# Nanobody swaps against a Mor transcription activator domain-containing protein

The target is a Mor transcription activator domain-containing protein from Ruegeria sp. ANG-R.

Target sequence: MVWKGDMADVADICGEDVALQLCERLPGIVVNVPKVVIETGYITKLDVDIAERLVAGFGGDRVYVPSQRPTFRETFAAIECLVDKGLTVPQIALRLGYTESWVRRCRKKAGAPQIPNKPDPRQLPLF

Starting nanobody, numbered sequentially rather than by an antibody scheme: QVQLVESGGGLVQAGGSLRLSCAASGFLSDDITDHWYRQAPGKEREWVAAIRSGSGNTHYADSVKGRFTISRDNAKNTVYLQMNSLKPEDTAVYYCNVRDKLYYFISYDYWGQGTQVTVSS

Computed backbone of the complex, before any changes:
Amino acid sequence: MVWKGDMADVADICGEDVALQLCERLPGIVVNVPKVVIETGYITKLDVDIAERLVAGFGGDRVYVPSQRPTFRETFAAIECLVDKGLTVPQIALRLGYTESWVRRCRKKAGAPQIPNKPDPRQLPLF
Amino acid sequence: QVQLVESGGGLVQAGGSLRLSCAASGFLSDDITDHWYRQAPGKEREWVAAIRSGSGNTHYADSVKGRFTISRDNAKNTVYLQMNSLKPEDTAVYYCNVRDKLYYFISYDYWGQGTQVTVSS
Repeated sequence: MVWKGDMADVADICGEDVALQLCERLPGIVVNVPKVVIETGYITKLDVDIAERLVAGFGGDRVYVPSQRPTFRETFAAIECLVDKGLTVPQIALRLGYTESWVRRCRKKAGAPQIPNKPDPRQLPLF
Repeated sequence: QVQLVESGGGLVQAGGSLRLSCAASGFLSDDITDHWYRQAPGKEREWVAAIRSGSGNTHYADSVKGRFTISRDNAKNTVYLQMNSLKPEDTAVYYCNVRDKLYYFISYDYWGQGTQVTVSS
């Protein structure tokens, strides 16, 4: 399993089976992990041993559990965040784990302007 | 591109101390987790410690709790691992990792080249 985001941290800190159960039972949920195992809230959706390990590793922290598949809107928002930070399409594709073609098609479907593969030469002197 | 440069490794006697540094350059988002990993000869790489950017919470492997301290200097964009009460079993190449969590379902890991820590008995 290739873990991403907060679940990668959970997998490293608490174990992959903890990350797996979170993704299986609480997709799309922001979990505020209590400092001790309690009988209320999202922690009760987990097996007791999983909850204990999550609390031991992340007590007092919050983790986002991704949905199984990002929506188009979520995907486009992530692409646009990187565009706003000045990344090129190859950099965006690499960072997000998509193909360059897919990134361009996603942006075209949303009506966004195309981004050149390399910087405009007139912008380079600004460095 | 993000570049990570580790330093501070070396040879030390058991019971001694070392402080590892990992300086980052390049673009990182404001939602990152810094990690230290280590790999001893003939063993799989193991996670050692983490510090999360948002909460500042620190996390440690059981084998190093109470002996190692991870910290971050945001002004220098540098993470540290203070290693005290070193044991021969701490001998390993130590790797700095930055997990950039640009979006909740998207992340990218950056790795340093590693720095050798050798603890003699």

All structures and effects on binding here are computed predictions, not laboratory measurements.

## Candidate 1

The swaps are R52→T + Y104→F + Y108→K. In the starting nanobody, R52 in CDR2 forms salt bridges with target D6, D9 and D61, touches F58 and hydrogen-bonds to the R62 backbone. In CDR3, Y104 hydrogen-bonds to target E74, and Y108 lies against target R95.

The candidate ranks far worse, and the start remains the parent. No reliable pose emerges. Losing three salt bridges is a plausible cause, though the other swaps may contribute.

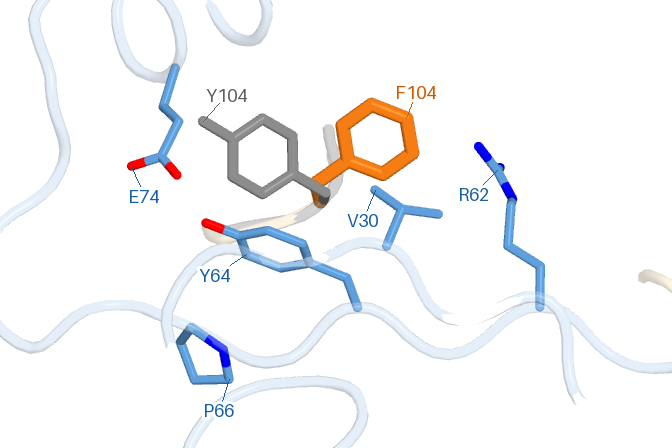
Y104→F near target Y64, P66 and E74, with the old side chain gray, the new one orange and target residues blue. The close-ups each come from a single predicted structure, whose polar contacts are dashed; a bond that most other predictions lack is treated as absent in the text.

## Candidate 2

Next comes T33→N + G54→R + K101→N. T33 in CDR1 hydrogen-bonds to target D9, G54 in CDR2 has no steady partner, and K101 in CDR3 pairs with target D6 and D9.

This is a better predicted binder and becomes the parent. N33 rests on target D9, as binder H35 now does, and N101 hydrogen-bonds to target D6. R54 lies against target R62 despite their like charges. The added contact may outweigh the lost salt bridges, but no swap is isolated.

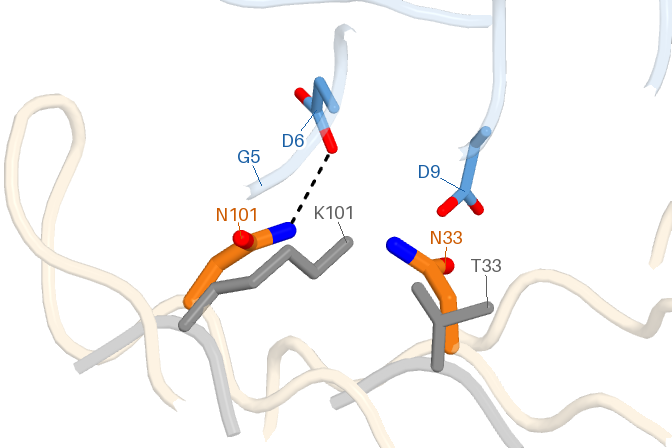
K101→N and T33→N beside target G5, D6 and D9.

## Candidate 3

The single swap R52→P replaces the arginine that bridges target D6, D9 and D61.

Predicted binding is greatly reduced, so the parent stays. The nanobody finds no dependable placement. Proline has neither the charge nor the reach to link these carboxylates, and it may also distort CDR2.

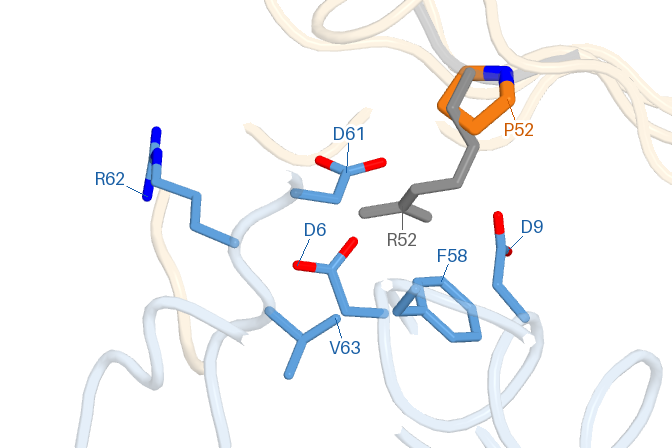
R52→P, laid onto the parent's pose, among target D6, D9, F58 and D61.

## Candidate 4

This candidate carries G26→I + A50→Y + F105→H. G26 in CDR1 has no steady contact, A50 in CDR2 grazes target I13, and F105 in CDR3 sits against target Y64, P70 and E74.

It scores below the parent and is dropped. In a shifted pose, I26 stays free, Y50 meets target D9, I13 and F58, and H105 meets Y64 and P66. Binder R52 loses its D9 salt bridge and its packing on F58 and D61, perhaps crowded by the bulky tyrosine.

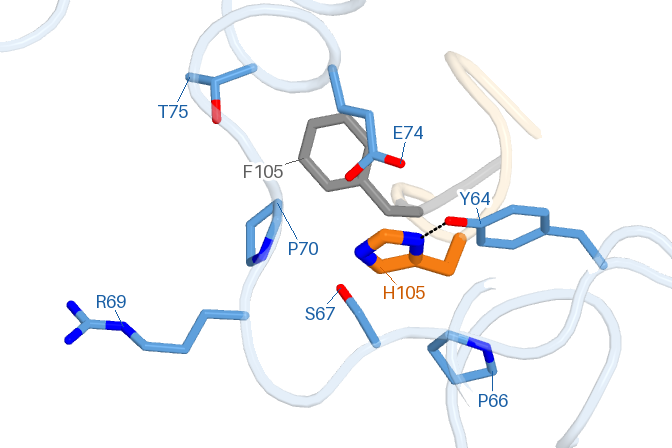
F105→H near target Y64, P66, P70 and E74.

## Candidate 5

H35→G removes a CDR1 side chain that both hydrogen-bonds to target D9 and rests against it.

The result is a much poorer predicted binder, and the parent stands. No convincing pose forms. Glycine probably leaves a gap and deprives the carboxylate of a donor.

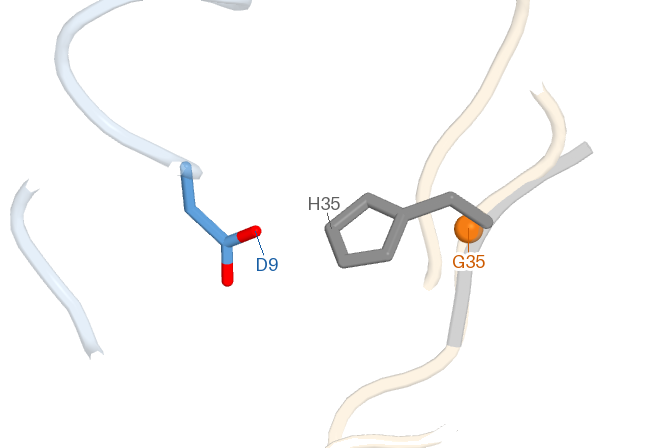
H35→G beside target D9.

## Candidate 6

Three CDR3 positions change in L102→D + S107→N + Y110→F. L102 touches target K85, S107 hydrogen-bonds to the target's G5 backbone, and Y110 hydrogen-bonds to target R95.

The candidate is inferior by the score and is set aside. The pose moves, D102 and F110 have no steady partners, and N107 only brushes target K4, G5 and P66. Binder N33 gains a hydrogen bond to target D6, which apparently cannot offset the lost contacts.

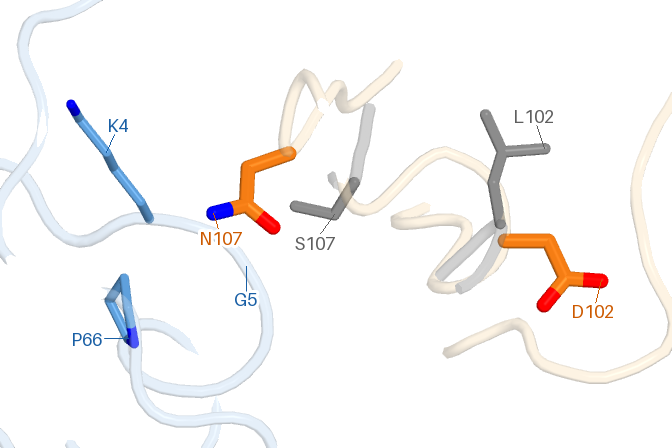
S107→N and L102→D with target K4, G5 and P66, the old binder laid onto the new pose.

## Candidate 7

Here the swaps are F27→P + R52→K + F105→W. F27 in CDR1 touches target K85, R52 holds the three target aspartates, and F105 contacts target Y64, P70 and E74.

It ranks far below the parent, which is kept. The complex has no trustworthy pose. Lysine retains the charge but lacks arginine's broad array of hydrogen-bond donors, which may matter here, although the proline or tryptophan could also be responsible.

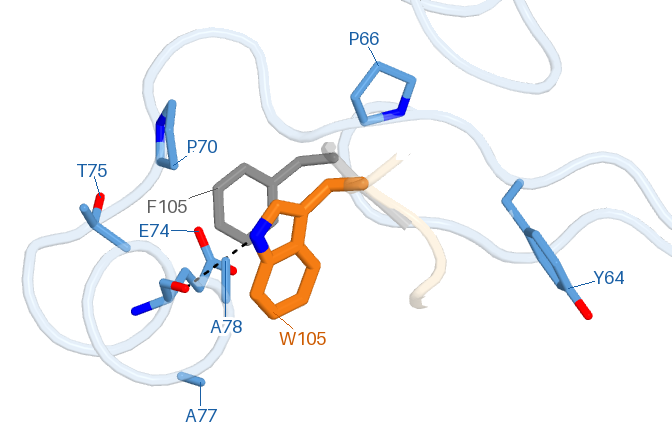
F105→W near target Y64, P70 and E74.

## Candidate 8

In N33→T + R99→K + F105→Y, the outgoing N33 rests on target D9. R99 in CDR3 touches target A8 and pairs with D9 and D12, while F105 contacts target Y64, P70 and E74.

Predicted binding is reduced, and the parent is retained. T33 hydrogen-bonds to target D9, and Y105 adds bonds to the target backbone at E74 and T75. K99 keeps the A8 contact but neither salt bridge, a loss that may outweigh those gains.

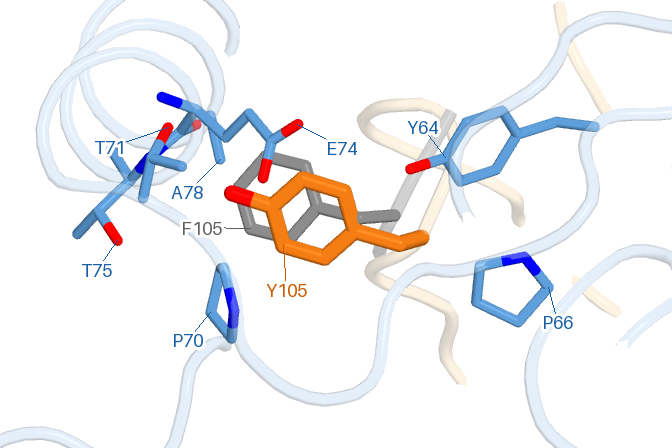
F105→Y near target Y64, P70, E74 and T75.

## Candidate 9

The set F27→D + H35→R + R99→K alters F27's contact with target K85, H35's bond to target D9, and R99's salt bridges to target D9 and D12.

This candidate scores far below the parent and goes no further. Its placement is unresolved. Two partners of D9 change together, so extra positive charge may be no substitute for their fit.

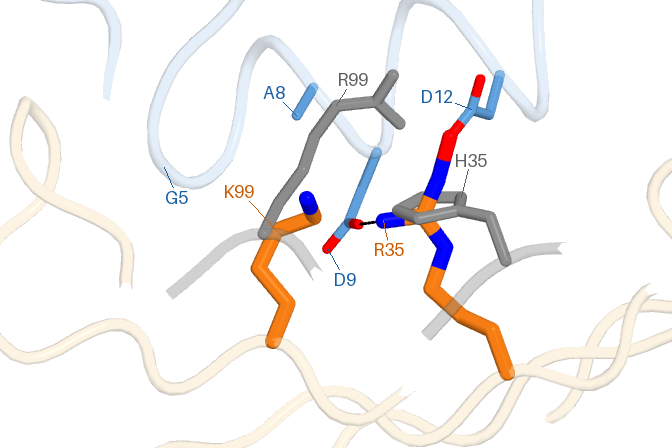
R99→K and H35→R near target A8, D9 and D12.

## Candidate 10

The swaps are S55→T + L102→Y + Y103→N. S55 in CDR2 hydrogen-bonds to target D61, while in CDR3 L102 touches target K85 and Y103 touches target A78.

The candidate is superior by the score, and all three swaps carry forward. T55 rests on target D61 without the hydrogen bond, Y102 meets target C81, and N103 keeps A78. Binder R54 gains a salt bridge to D61, which may help, though the credit cannot be divided.

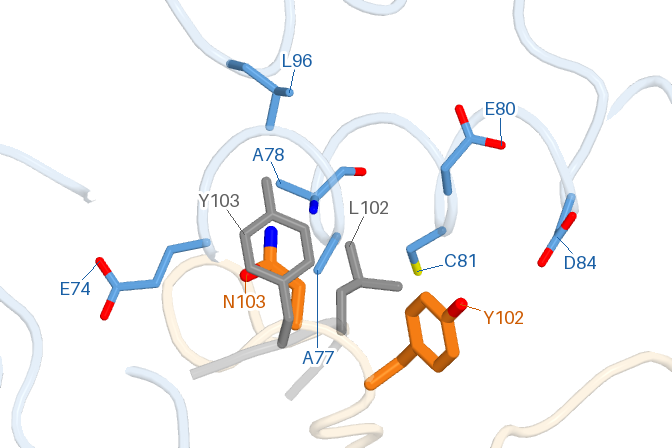
L102→Y and Y103→N near target A77, A78 and C81.

## Candidate 11

R52→K + T55→A + F105→G changes the partner of target D6, D9 and D61, a second contact with D61, and a ring lying against target Y64, P66 and E74.

Predicted binding falls sharply, leaving the parent in place. No credible pose appears. Lysine at 52 again accompanies this outcome, but trimming two other side chains also removes contact surface.

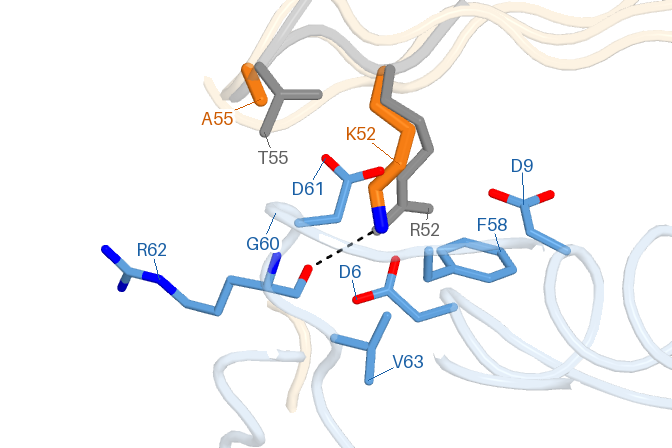
R52→K and T55→A near target D6, D9, F58 and D61.

## Candidate 12

Next is R54→I + N101→R + F105→Y. R54 pairs with target D61, bonds to the G60 backbone and touches R62. N101 hydrogen-bonds to target D6, and F105 contacts target Y64, P66 and E74.

It ranks much worse and is discarded. In the altered pose, I54 has no steady contact and Y105 keeps only Y64. R101 forms a salt bridge to target D6, while binder R52 loses its bonds to D6 and the R62 backbone. The arginines may compete, or losing R54 may loosen CDR2.

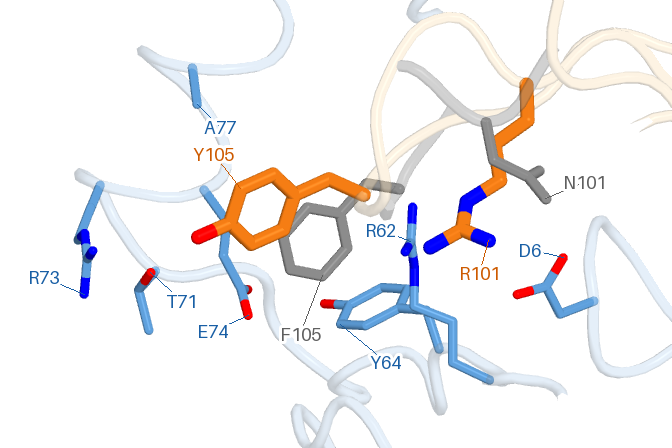
F105→Y and N101→R near target D6, Y64 and E74.

## Candidate 13

N57→D puts a negative charge on a CDR2 residue that only skims target G59.

This is a better predicted binder and takes over as parent. The pose shifts, D57 still just skims G59, and binder N103 leaves target A78. The contacts do not explain the gain.

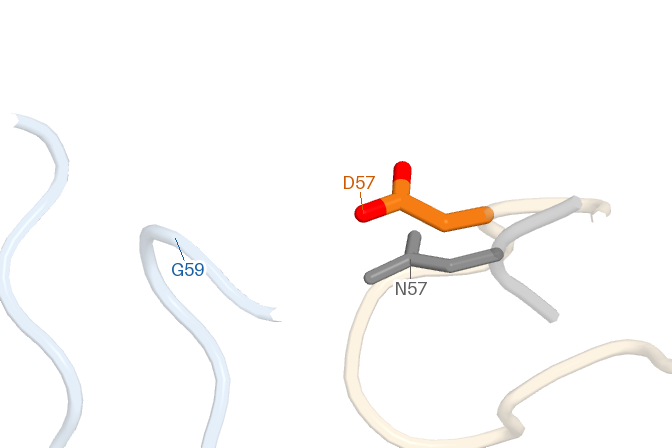
N57→D beside target G59.

## Candidate 14

This candidate combines H35→S + Y108→E + Y110→R. H35 bonds to target D9, Y108 now lies on target C81, and Y110 has no steady partner.

It scores below the parent, which stays. The pose changes and S35 scarcely reaches D9. E108 touches target R95, while R110 brings a like charge near it. Binder N101 also loses its bond to target D6. Serine is probably too short, and charge repulsion may add to the cost.

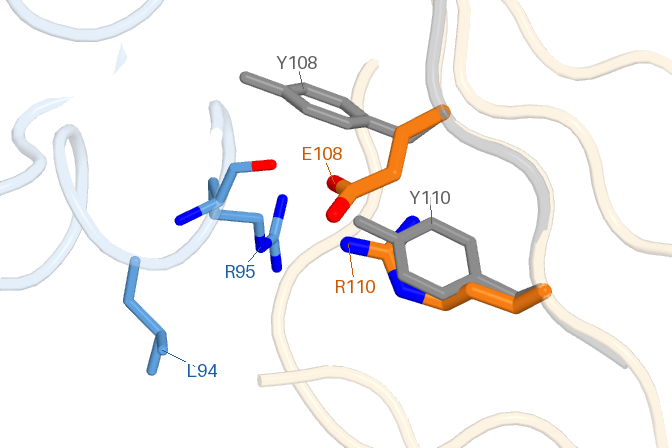
Y108→E and Y110→R near target L94 and R95, the old binder laid onto the new pose.

## Candidate 15

The swaps are R54→S + Y104→V + Y110→H. R54 lies against target R62, Y104 covers target V30 and Y64, and Y110 is free.

The candidate is far inferior by the score and is not kept. It lacks a reliable pose. Serine and valine both offer less surface to the target's strands, and either could account for the decline.

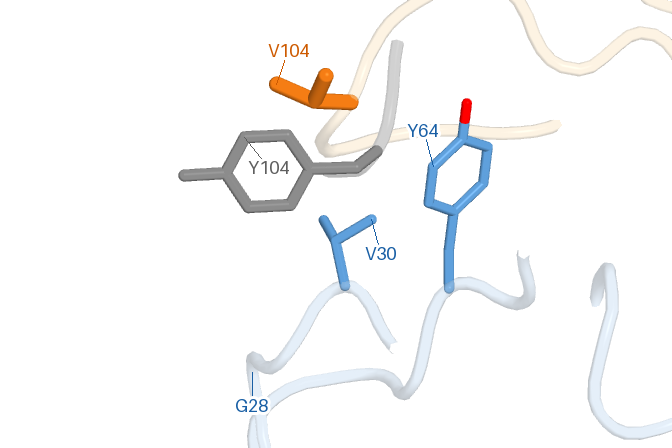
Y104→V, laid onto the parent's pose, near target V30 and Y64.

## Candidate 16

R54→I, now alone, replaces the arginine resting against the like-charged target R62.

Predicted binding is strongly reduced, and the parent holds. No dependable pose remains, so removing the apparent repulsion does not help. Arginines can stack, and the acidic target D61 is adjacent, so a long cation may suit this spot better than a short, branched hydrophobe.

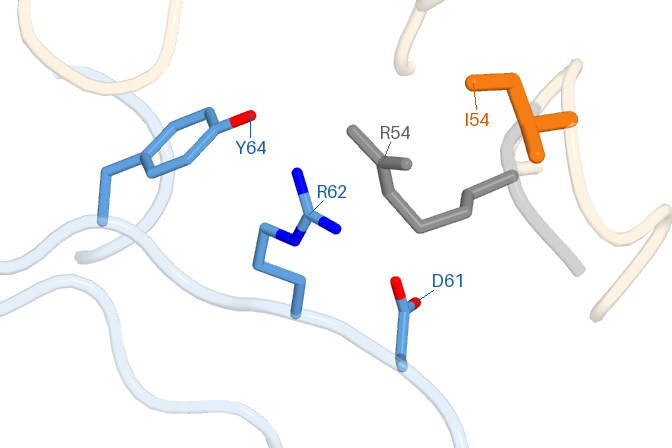
R54→I, laid onto the parent's pose, near target D61 and R62.

## Candidate 17

In I32→N + T55→S + R99→K, the outgoing I32 in CDR1 has no steady contact and T55 touches target D61. R99 lies on target G5 and A8 and pairs with D9.

The candidate ranks worse, so the parent continues. The pose shifts, N32 stays free, and S55 hydrogen-bonds to D61. K99 keeps the packing but again forms no salt bridge, a likely cost despite new contacts with target K85 and C81.

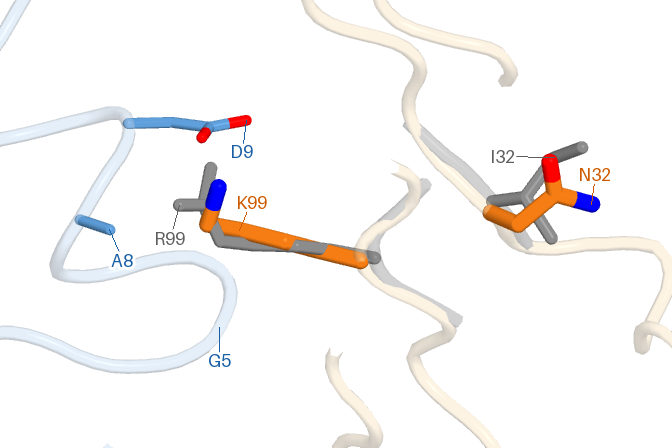
R99→K and I32→N near target G5, A8 and D9, the old binder laid onto the new pose.

## Candidate 18

R54→G + D57→N + N101→K restores three starting residues. R54 touches target R62, D57 grazes target G59, and N101 bonds to target D6 and contacts Y64.

This is a far poorer predicted binder, and the swaps are dropped. No convincing pose is found. The decline fits the single swaps at 54 and 57, though the start docks with these same residues, so context probably matters.

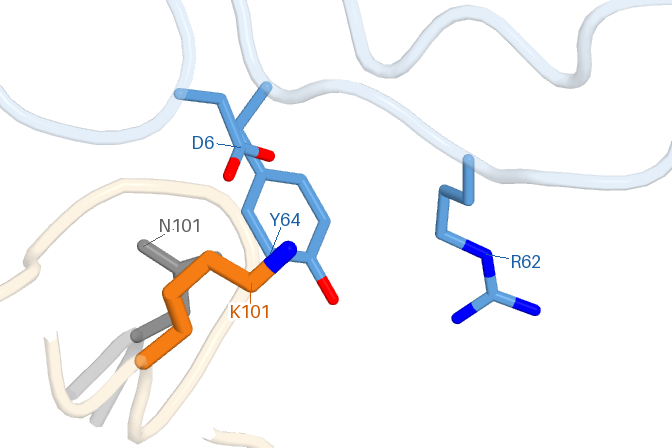
N101→K, laid onto the parent's pose, near target D6, R62 and Y64.

## The best design and what the target favors

Candidate 13 is the best overall, carrying T33→N + G54→R + S55→T + N57→D + K101→N + L102→Y + Y103→N. It ranks far better than the start, with a moderately confident predicted interface.

Final sequence: QVQLVESGGGLVQAGGSLRLSCAASGFLSDDINDHWYRQAPGKEREWVAAIRSRTGDTHYADSVKGRFTISRDNAKNTVYLQMNSLKPEDTAVYYCNVRDNYNYFISYDYWGQGTQVTVSS

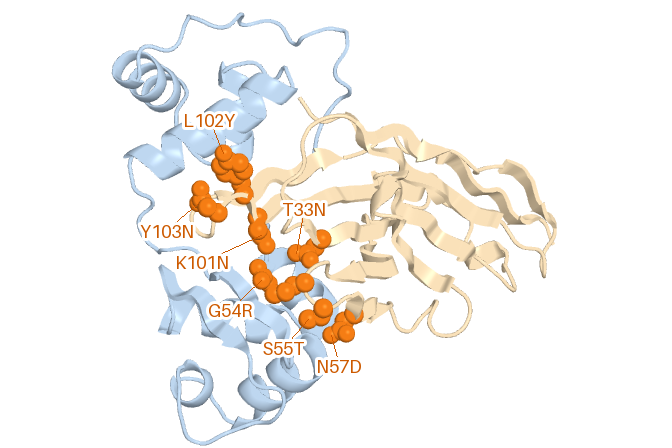
The whole final complex, with the target pale blue, the binder pale orange and side chains differing from the start as orange spheres.

The predictions favor well-placed cations and hydrogen-bond donors facing the target's aspartates. Binder R52 spans D6, D9 and D61, while H35 and R99 also hold D9, N101 bonds to D6, and Y37 bonds to D12. Single swaps support R52 over proline, H35 over glycine, R54 over isoleucine and, for unclear reasons, D57 over asparagine.

Around this polar core, the modelled interface uses rings for packing: binder W47 and H59 on target I13, Y104 on V30 and Y64, and Y108 on C81. Binder S107 bonds to the target's G5 backbone.

The predictions discourage shortening H35 or replacing R52 or R54. Lysine at 52 or 99 appears only in lower-ranking candidates, as does every swap at 105, though always alongside other changes. Preserving the network around target D6, D9 and D61 appears to matter more than adding contacts elsewhere.